The nanobody covered a largely helical surface of its target, an IrrE N-terminal-like domain-containing protein from Schumannella. Aliphatic and aromatic side chains made up much of this patch, while exposed backbone offered partners for hydrogen bonds. All structures described here, like all gains, losses and neutral effects, were computational estimates rather than measurements.

Target sequence: MIDPWDAARRMGIRVETSAIPEAGRWYDDHRLILLRSGLGPVAERCTLAHELGHAALGHSTSTPRNERTADQWAALRLIDHGQLVRLAAAYPAQPTRWAYELDVTKKLMLAYLSGAADSRSAVRAAPPRDSRLSAPSAGRGR

Starting nanobody sequence: EVQLVESGGGVVQPGGSLRLSCVASRIIFRSNTFAWYRQTPGNQRDWLATIIMRDITVYADSVKGRFTVSRDNAKNTVYLQMNSLRPEDTALYYCRDLNNDYWGQGTLVTVSS

Backbone model:
């Protein structure tokens, strides 16, 4: 498991909060992540990890596949496999409870539960010369 | 659009075996987490087994060692192999997609002399 703020620093990525409508944005040109102000700690940590997934996977466009693989990238780094196995035994078939006990969003829990088989060859090349990511970007001009 | 269909239920004697199948659509089968439940009249559905991804399996104590959950991705199918069946295993059996929270319609298993 990783600390997403520490990972952002190691990757040379600035992280700032802003009054944006979506939970997070990745700006490849600026190596900047914006997080929506007012997120709870779990949502903030998971959103940051998701945006780092875009950076690590070289995403420049916001496609359904890029969103899915960024979630899978984040989930694999925030979710401990051994803890999940124990939680699945203790709280049978309750993914929402597993997410709560693991301090992750339901979205990342579900990405983990859908994604281990995809890890070998999940990354698709981004279309060339398209730099939009995760959600409709406001662009650099703000 | 429920896209899960269970089959393989029937009547079997105590000590017998059945294999239940749950066929999922291609879209649903990209979900990698499914569970089996059973229900008797007037009672809540009881969880039996969960398969996470290809090979992580968890079982209720009441069926551990007798039931095995598995999957065949080429056929978009999840299986429940039930061995050493007992009269108390008589129930309507459901599969559930845990990613999308969909249920199948159920298949009836009756274990009787």
């Amino acid at each position: 498991m990783i600390d997403p703020w520490d990972a952002a620093r190691r990757m040379g990525i600035r992280v700032e909060t802003s009054a944006i409508p979506e939970a997070g944005r990745w700006y490849d040109d600026h190596r900047l992540i914006l997080l929506r102000s007012g997120l709870g700690p779990v949502a903030e940590r998971c959103t940051l990890a998701h945006e780092l997934g875009h950076a690590a996977l070289g995403h420049s466009t916001s496609t359904p596949r890029n969103e899915r693989t960024a979630d899978q990238w984040a989930a694999l780094r925030l979710i401990d496999h051994g803890q999940l196995v124990r939680l699945a035994a203790a709280y049978p078939a309750q993914p929402t409870r597993w997410a709560y006990e693991l301090d992750v969003t339901k979205k990342l829990m579900l990405a983990y539960l859908s994604g281990a088989a995809d890890s070998r060859s999940a990354v698709r090349a981004a279309p060339p010369r398209d730099s939009r990511l995760s959600a409709p970007s406001a662009g650099r001009g703000r | 659009e429920v896209q899960l269909v269970e089959s393989g239920g029937g009547v079997v004697q105590p000590g017998g075996s059945l294999r239940l199948s749950c066929v999922a659509s291609r879209i649903i089968f990209r979900s990698n987490t499914f569970a089996w439940y059973r229900q008797t009249p007037g009672n809540q559905r009881d969880w039996l087994a969960t398969i996470i991804m290809r090979d992580i399996t968890v079982y209720a104590d009441s069926v551990k060692g007798r039931f095995t959950v598995s999957r065949d991705n080429a056929k978009n199918t999840v299986y429940l192999q039930m061995n050493s069946l007992r009269p108390e295993d008589t129930a309507l059996y459901y599969c559930r997609d845990l990613n999308n929270d969909y249920w199948g319609q159920g298949t009836l298993v009756t274990v009787s002399s």

Each mutant was made from, and compared with, the best design so far, called the incumbent.

## Mutant 1: positions 35 and 56

The first mutant changed the nanobody's alanine 35 to phenylalanine and isoleucine 56 to leucine. Ala35 had only grazed target Ala93, while Ile56 lay against target His81 and Val85. Judged against the incumbent, the mutant's predicted hold was far looser, and it was discarded. No reliable complex emerged. A phenyl ring may have been too bulky at position 35, but its effect could not be separated from the leucine's.

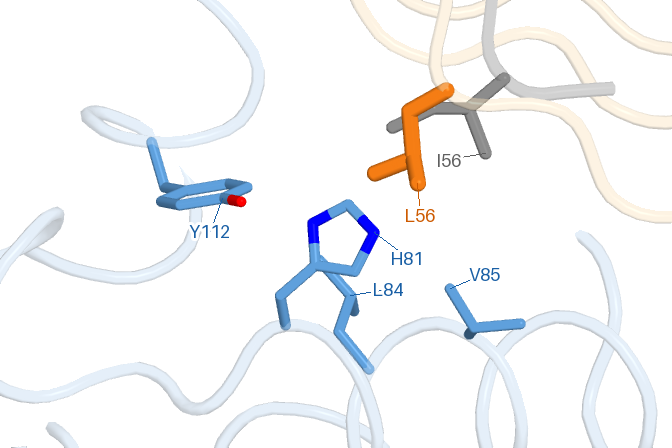
Isoleucine 56 to leucine near target His81 and Val85, with the old side chain gray, the new one orange and target residues blue. The close-ups each come from a single predicted structure, whose polar contacts are dashed; the text goes by what most predictions agree on, which may be fewer bonds.

## Mutant 2: positions 33 and 52

Threonine 33 was changed to isoleucine and isoleucine 52 to valine. Thr33, in CDR1, had hydrogen-bonded to the backbone of target Leu113, and Ile52, in CDR2, had rested on target Trp98. The pair greatly weakened predicted affinity and was dropped. The nanobody could not be placed with confidence, plausibly because it had lost a bonding hydroxyl, some nonpolar reach, or both.

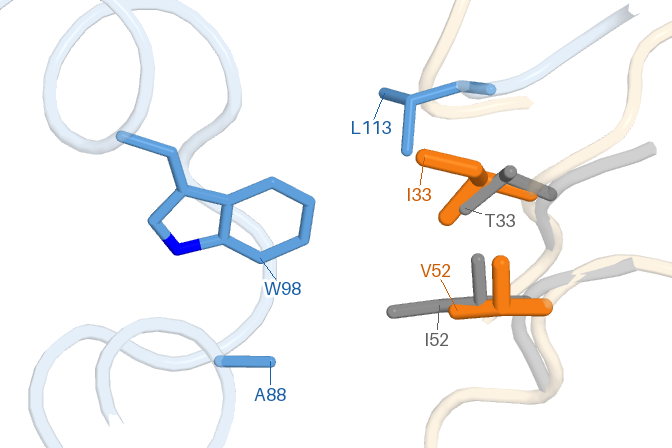
Threonine 33 to isoleucine and isoleucine 52 to valine, laid onto the earlier pose beside target Ala88, Trp98 and Leu113.

## Mutant 3: position 32

Asparagine 32, which touched target Ser114 and hydrogen-bonded to its backbone, was changed to arginine. Set against the incumbent, this mutant was a weaker predicted binder and was not kept. Its binding geometry was uncertain, but arginine was perhaps too long to reproduce a close approach to the backbone.

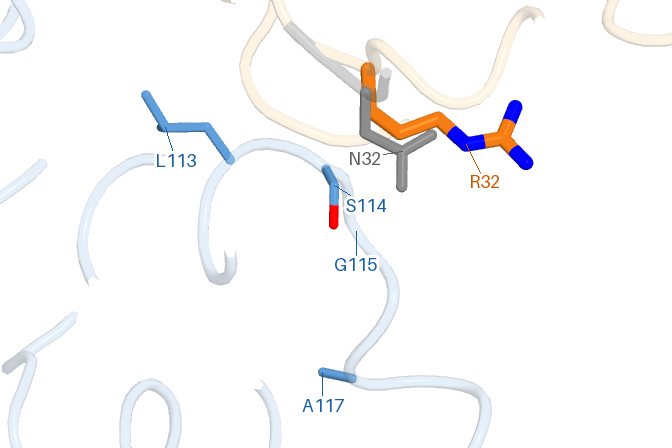
Asparagine 32 to arginine beside target Leu113, Ser114 and Gly115.

## Mutant 4: position 53

Methionine 53 was changed to glycine, removing a CDR2 side chain that had leaned on target Tyr112 and Ala116. The computed hold was much looser than the incumbent's, so methionine stayed. No dependable pose was found. Glycine probably gave up nonpolar contact and may also have made the loop more flexible.

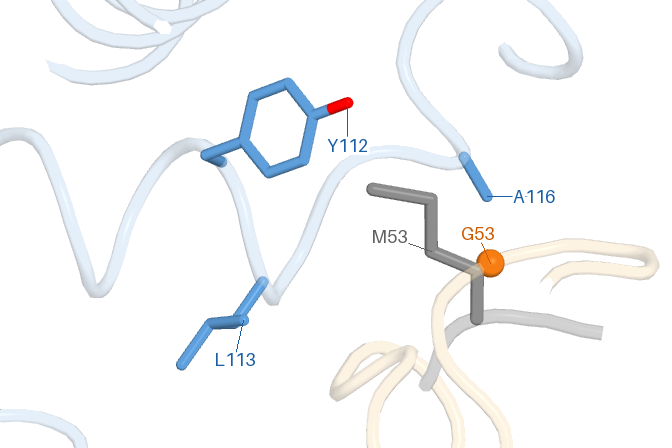
Methionine 53 to glycine near target Tyr112, Leu113 and Ala116.

## Mutant 5: positions 32 and 56

This mutant combined asparagine 32 to aspartate with isoleucine 56 to glutamine. The asparagine had bonded to target Ser114, and the isoleucine had covered target His81 and Val85. Together the changes sharply reduced predicted affinity, and neither was retained. With no trustworthy structure, two explanations remained open: a carboxylate cannot donate a hydrogen bond as an amide can, and polar glutamine is a poor partner for valine.

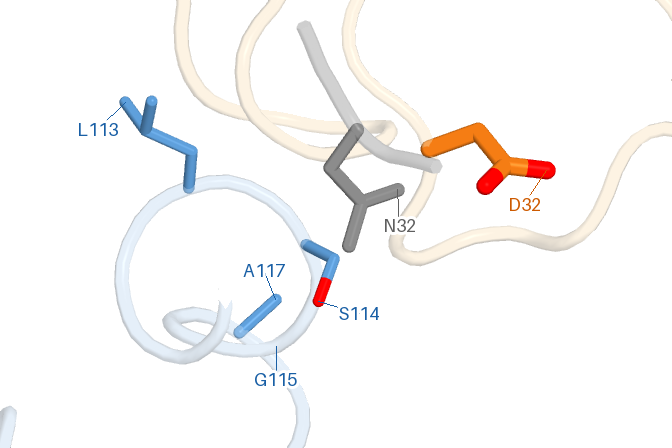
Asparagine 32 to aspartate beside target Leu113, Ser114 and Gly115.

## Mutant 6: position 58

Valine 58, seated on the target's helical Ala88 and Ala89, was changed to phenylalanine. The mutant was predicted to be a far weaker binder than the incumbent and was set aside. It had no well-defined pose. Alanines let a partner come close to a helix, and the space there was probably too shallow for a ring.

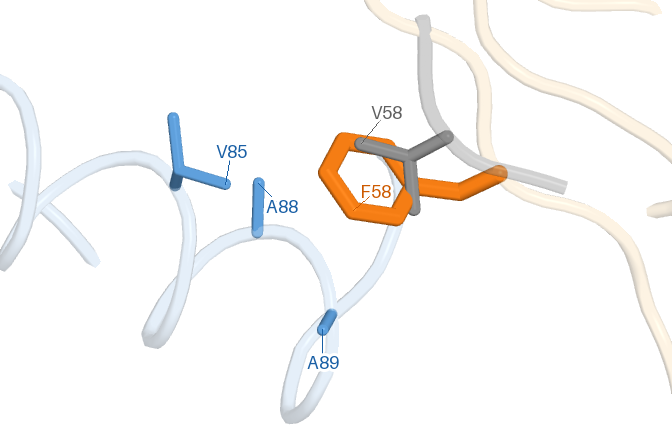
Valine 58 to phenylalanine facing target Val85, Ala88 and Ala89.

## Mutant 7: positions 56 and 98

Isoleucine 56 was changed to leucine, and leucine 98 to isoleucine. The former had contacted target His81 and Val85, and the latter, in CDR3, target Ala93. The modelled grip was far looser, and the incumbent stood. No convincing complex was obtained. Since both changes preserved size and hydrophobicity, branching apparently mattered at one or both sites.

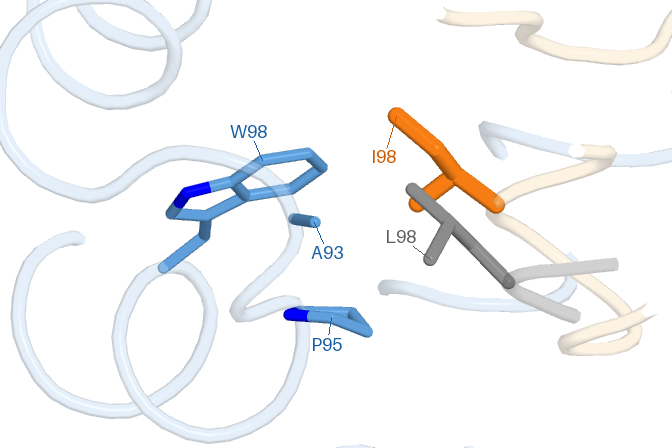
Leucine 98 to isoleucine near target Ala93, Pro95 and Trp98.

## Mutant 8: positions 53 and 58

Methionine 53 to glycine was paired with valine 58 to phenylalanine. The methionine had met target Tyr112 and Ala116, and the valine target Ala88 and Ala89. Predicted affinity fell steeply, and the pair was rejected. The pose was again unresolved, with no sign that trimming one side chain made room for enlarging the other.

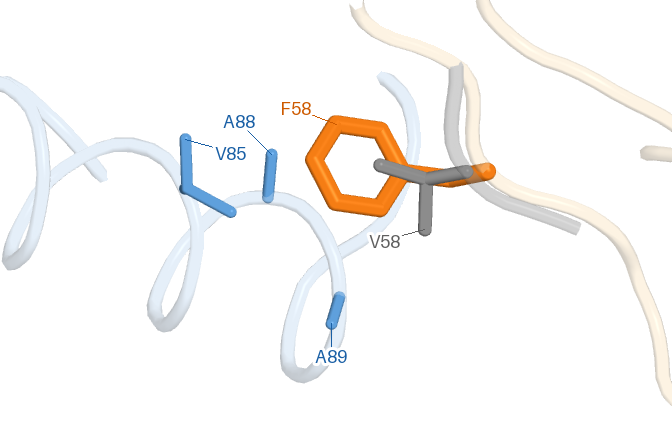
Valine 58 to phenylalanine alongside target Val85, Ala88 and Ala89.

## Mutant 9: positions 52 and 96

Isoleucine 52 was changed to leucine and arginine 96 to glycine. Ile52 had touched target Trp98, while Arg96, in CDR3, hydrogen-bonded to the backbone of target Ala93. The mutant was a much weaker computed binder, leaving the starting design as incumbent. No secure placement was available. Glycine could not supply arginine's side-chain bond, although this mutant alone could not assign the loss to either change.

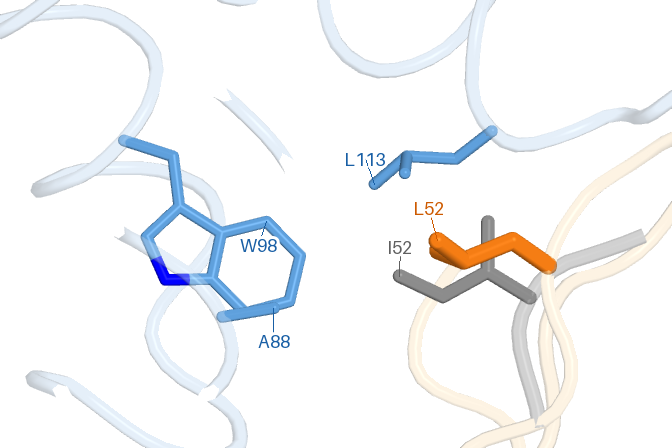
Isoleucine 52 to leucine among target Ala88, Trp98 and Leu113.

## Mutant 10: positions 52 and 58

Isoleucine 52 to leucine was next combined with valine 58 to isoleucine. The old residues had rested on target Trp98 and on target Ala88 and Ala89, respectively. Judged against the incumbent, the predicted hold was firmer, and both changes were carried forward.

Leu52 kept the Trp98 contact and also reached target Val85, while Ile58 stayed on the alanines. Modest aliphatic adjustments probably filled the interface better, though neither could be credited alone. The tolerance of leucine here also pointed to the removal of Arg96 as the likelier problem in the preceding mutant.

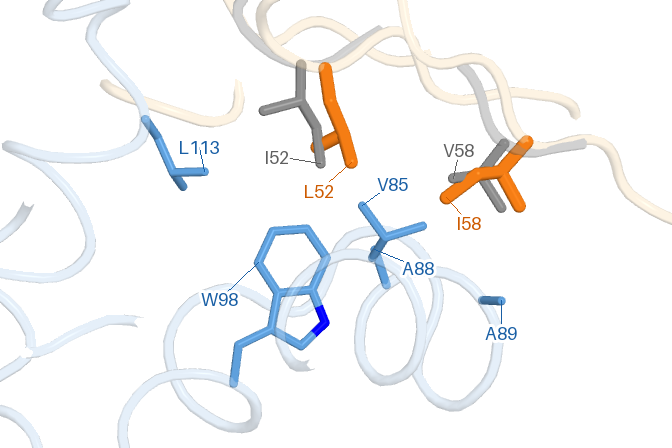
Isoleucine 52 to leucine and valine 58 to isoleucine with target Val85, Ala88, Ala89 and Trp98.

## Mutant 11: position 31

Serine 31, which only brushed target Ser114, was changed to threonine. The change improved predicted affinity and joined the incumbent.

Thr31 hydrogen-bonded to the Ser114 backbone and lay against target Gly115. Nanobody Phe29 now met target Arg68, Thr33 added a main-chain hydrogen bond with target Leu113, and Asn99 bonded to the backbone of target Leu110, as it had in the starting design. Nanobody Asn32, however, lost its contacts with Ser114 and Gly115. The benefit may therefore have come from a resettling of CDR1 as much as from any single bond.

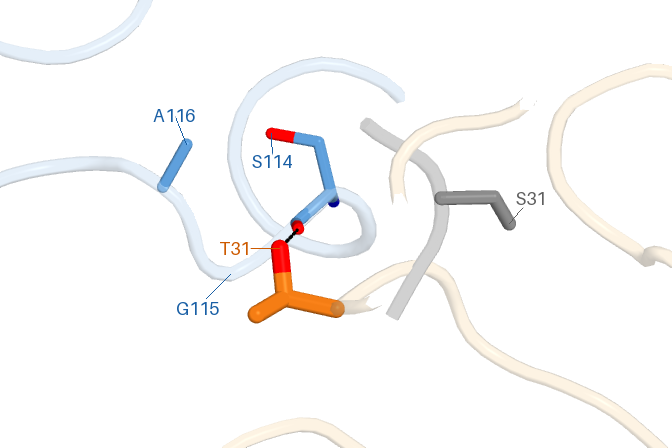
Serine 31 to threonine near target Ser114, Gly115 and Ala116, with the old binder laid onto the new pose.

## Mutant 12: position 33

Threonine 33 was changed to valine. It had nestled against target Leu113 and bonded to that residue's backbone through both its side chain and its main chain. Set against the incumbent, the mutant was a far weaker predicted binder and was discarded. It yielded no credible pose. Valine has nearly the shape of threonine, with a methyl in place of the hydroxyl, so the hydroxyl's bond was probably important.

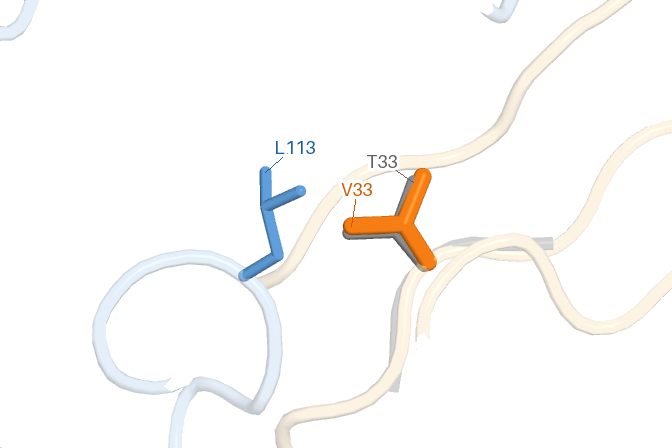
Threonine 33 to valine, laid onto the earlier pose beside target Leu113.

## Mutant 13: positions 53 and 99

Methionine 53 was changed to proline and asparagine 99 to valine. In the incumbent, Met53 touched target Tyr112 and Gly115, while Asn99 touched target Leu113 and bonded to the backbone of target Leu110. The computed hold was firmer, and this mutant became the incumbent.

Pro53 lay against Tyr112 and Leu113, and Val99 against Leu113 and target Ser114. Nanobody Leu52 gained contact with target Val85 and Ala88, whereas Thr31 lost its Ser114 bond and Gly115 contact. Better nonpolar packing may have outweighed the forfeited hydrogen bonds. Unlike glycine, proline offers a contact surface and stiffens a loop, but its contribution was not isolated from the valine's.

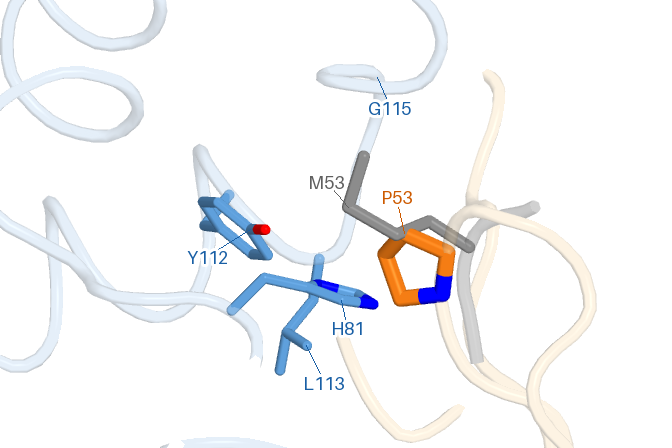
Methionine 53 to proline near target His81, Tyr112, Leu113 and Gly115.

## Mutant 14: positions 50 and 54

Threonine 50 was changed to asparagine and arginine 54 to threonine. Thr50 had made only glancing contact with target Ala93, while Arg54 lay against target His81. The changes greatly weakened predicted affinity and were dropped.

Asn50 scarcely reached target Ala88, and Thr54 found no consistent partner. In addition, nanobody Leu52 parted from target Val85 and Trp98, and Pro53 from target Tyr112. One or both changes seemed to have unseated the CDR2 residues between them.

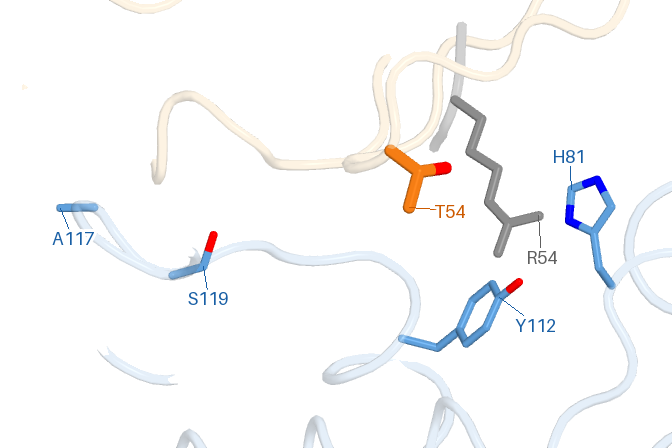
Arginine 54 to threonine near target His81, Tyr112, Ala117 and Ser119.

## Mutant 15: position 32

Asparagine 32 was changed to tyrosine. In the incumbent it touched target Ser114 and shared a main-chain hydrogen bond with target Leu113. The mutant was predicted to be a roughly equivalent binder, so asparagine was retained. Tyr32 still touched Ser114 but lacked the main-chain bond, and these contacts did not explain the even result.

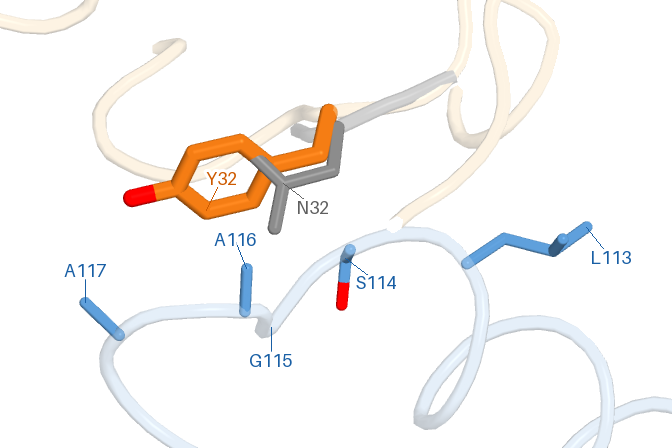
Asparagine 32 to tyrosine beside target Leu113 through Ala117.

## The resulting design and the target's preferences

The best design was mutant 13, predicted to bind far better than the starting nanobody. It carried serine 31 to threonine, isoleucine 52 to leucine, methionine 53 to proline, valine 58 to isoleucine and asparagine 99 to valine, and its interface was modelled with confidence.

Final nanobody sequence: EVQLVESGGGVVQPGGSLRLSCVASRIIFRTNTFAWYRQTPGNQRDWLATILPRDITIYADSVKGRFTVSRDNAKNTVYLQMNSLRPEDTALYYCRDLVNDYWGQGTLVTVSS

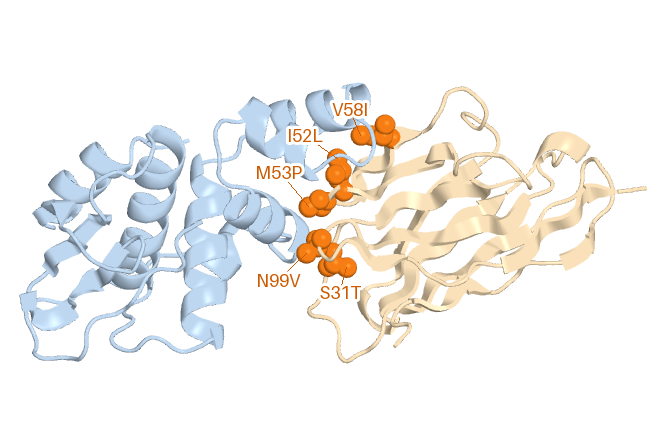
The whole final complex, with the target pale blue, the nanobody pale orange and the side chains that differ from the start as orange spheres.

The predictions favored closely fitted nonpolar side chains over the target's helices. In CDR2, these were Leu52 on target Val85, Ala88 and Trp98, Pro53 on target Tyr112 and Leu113, Ile56 on target Val85, and Ile58 on target Ala88 and Ala89. CDR3 added Val99 on target Leu113 and Ser114. The target's loop residues Pro92 and Ala93 were covered by nanobody Trp47 and Leu98, respectively.

They also favored keeping the polar groups that reached the target's backbone, most clearly the Thr33 hydroxyl at target Leu113 and probably Arg96 at target Ala93. Nanobody position 32 accepted asparagine or tyrosine but fared worse with arginine. The clearest choices to avoid were valine at 33, glycine at 53 and phenylalanine at 58. Changes at 35, 50, 54, 56, 96 and 98 appeared only in pairs with much weaker predicted binding, which argued for leaving those residues in place without showing that each was essential.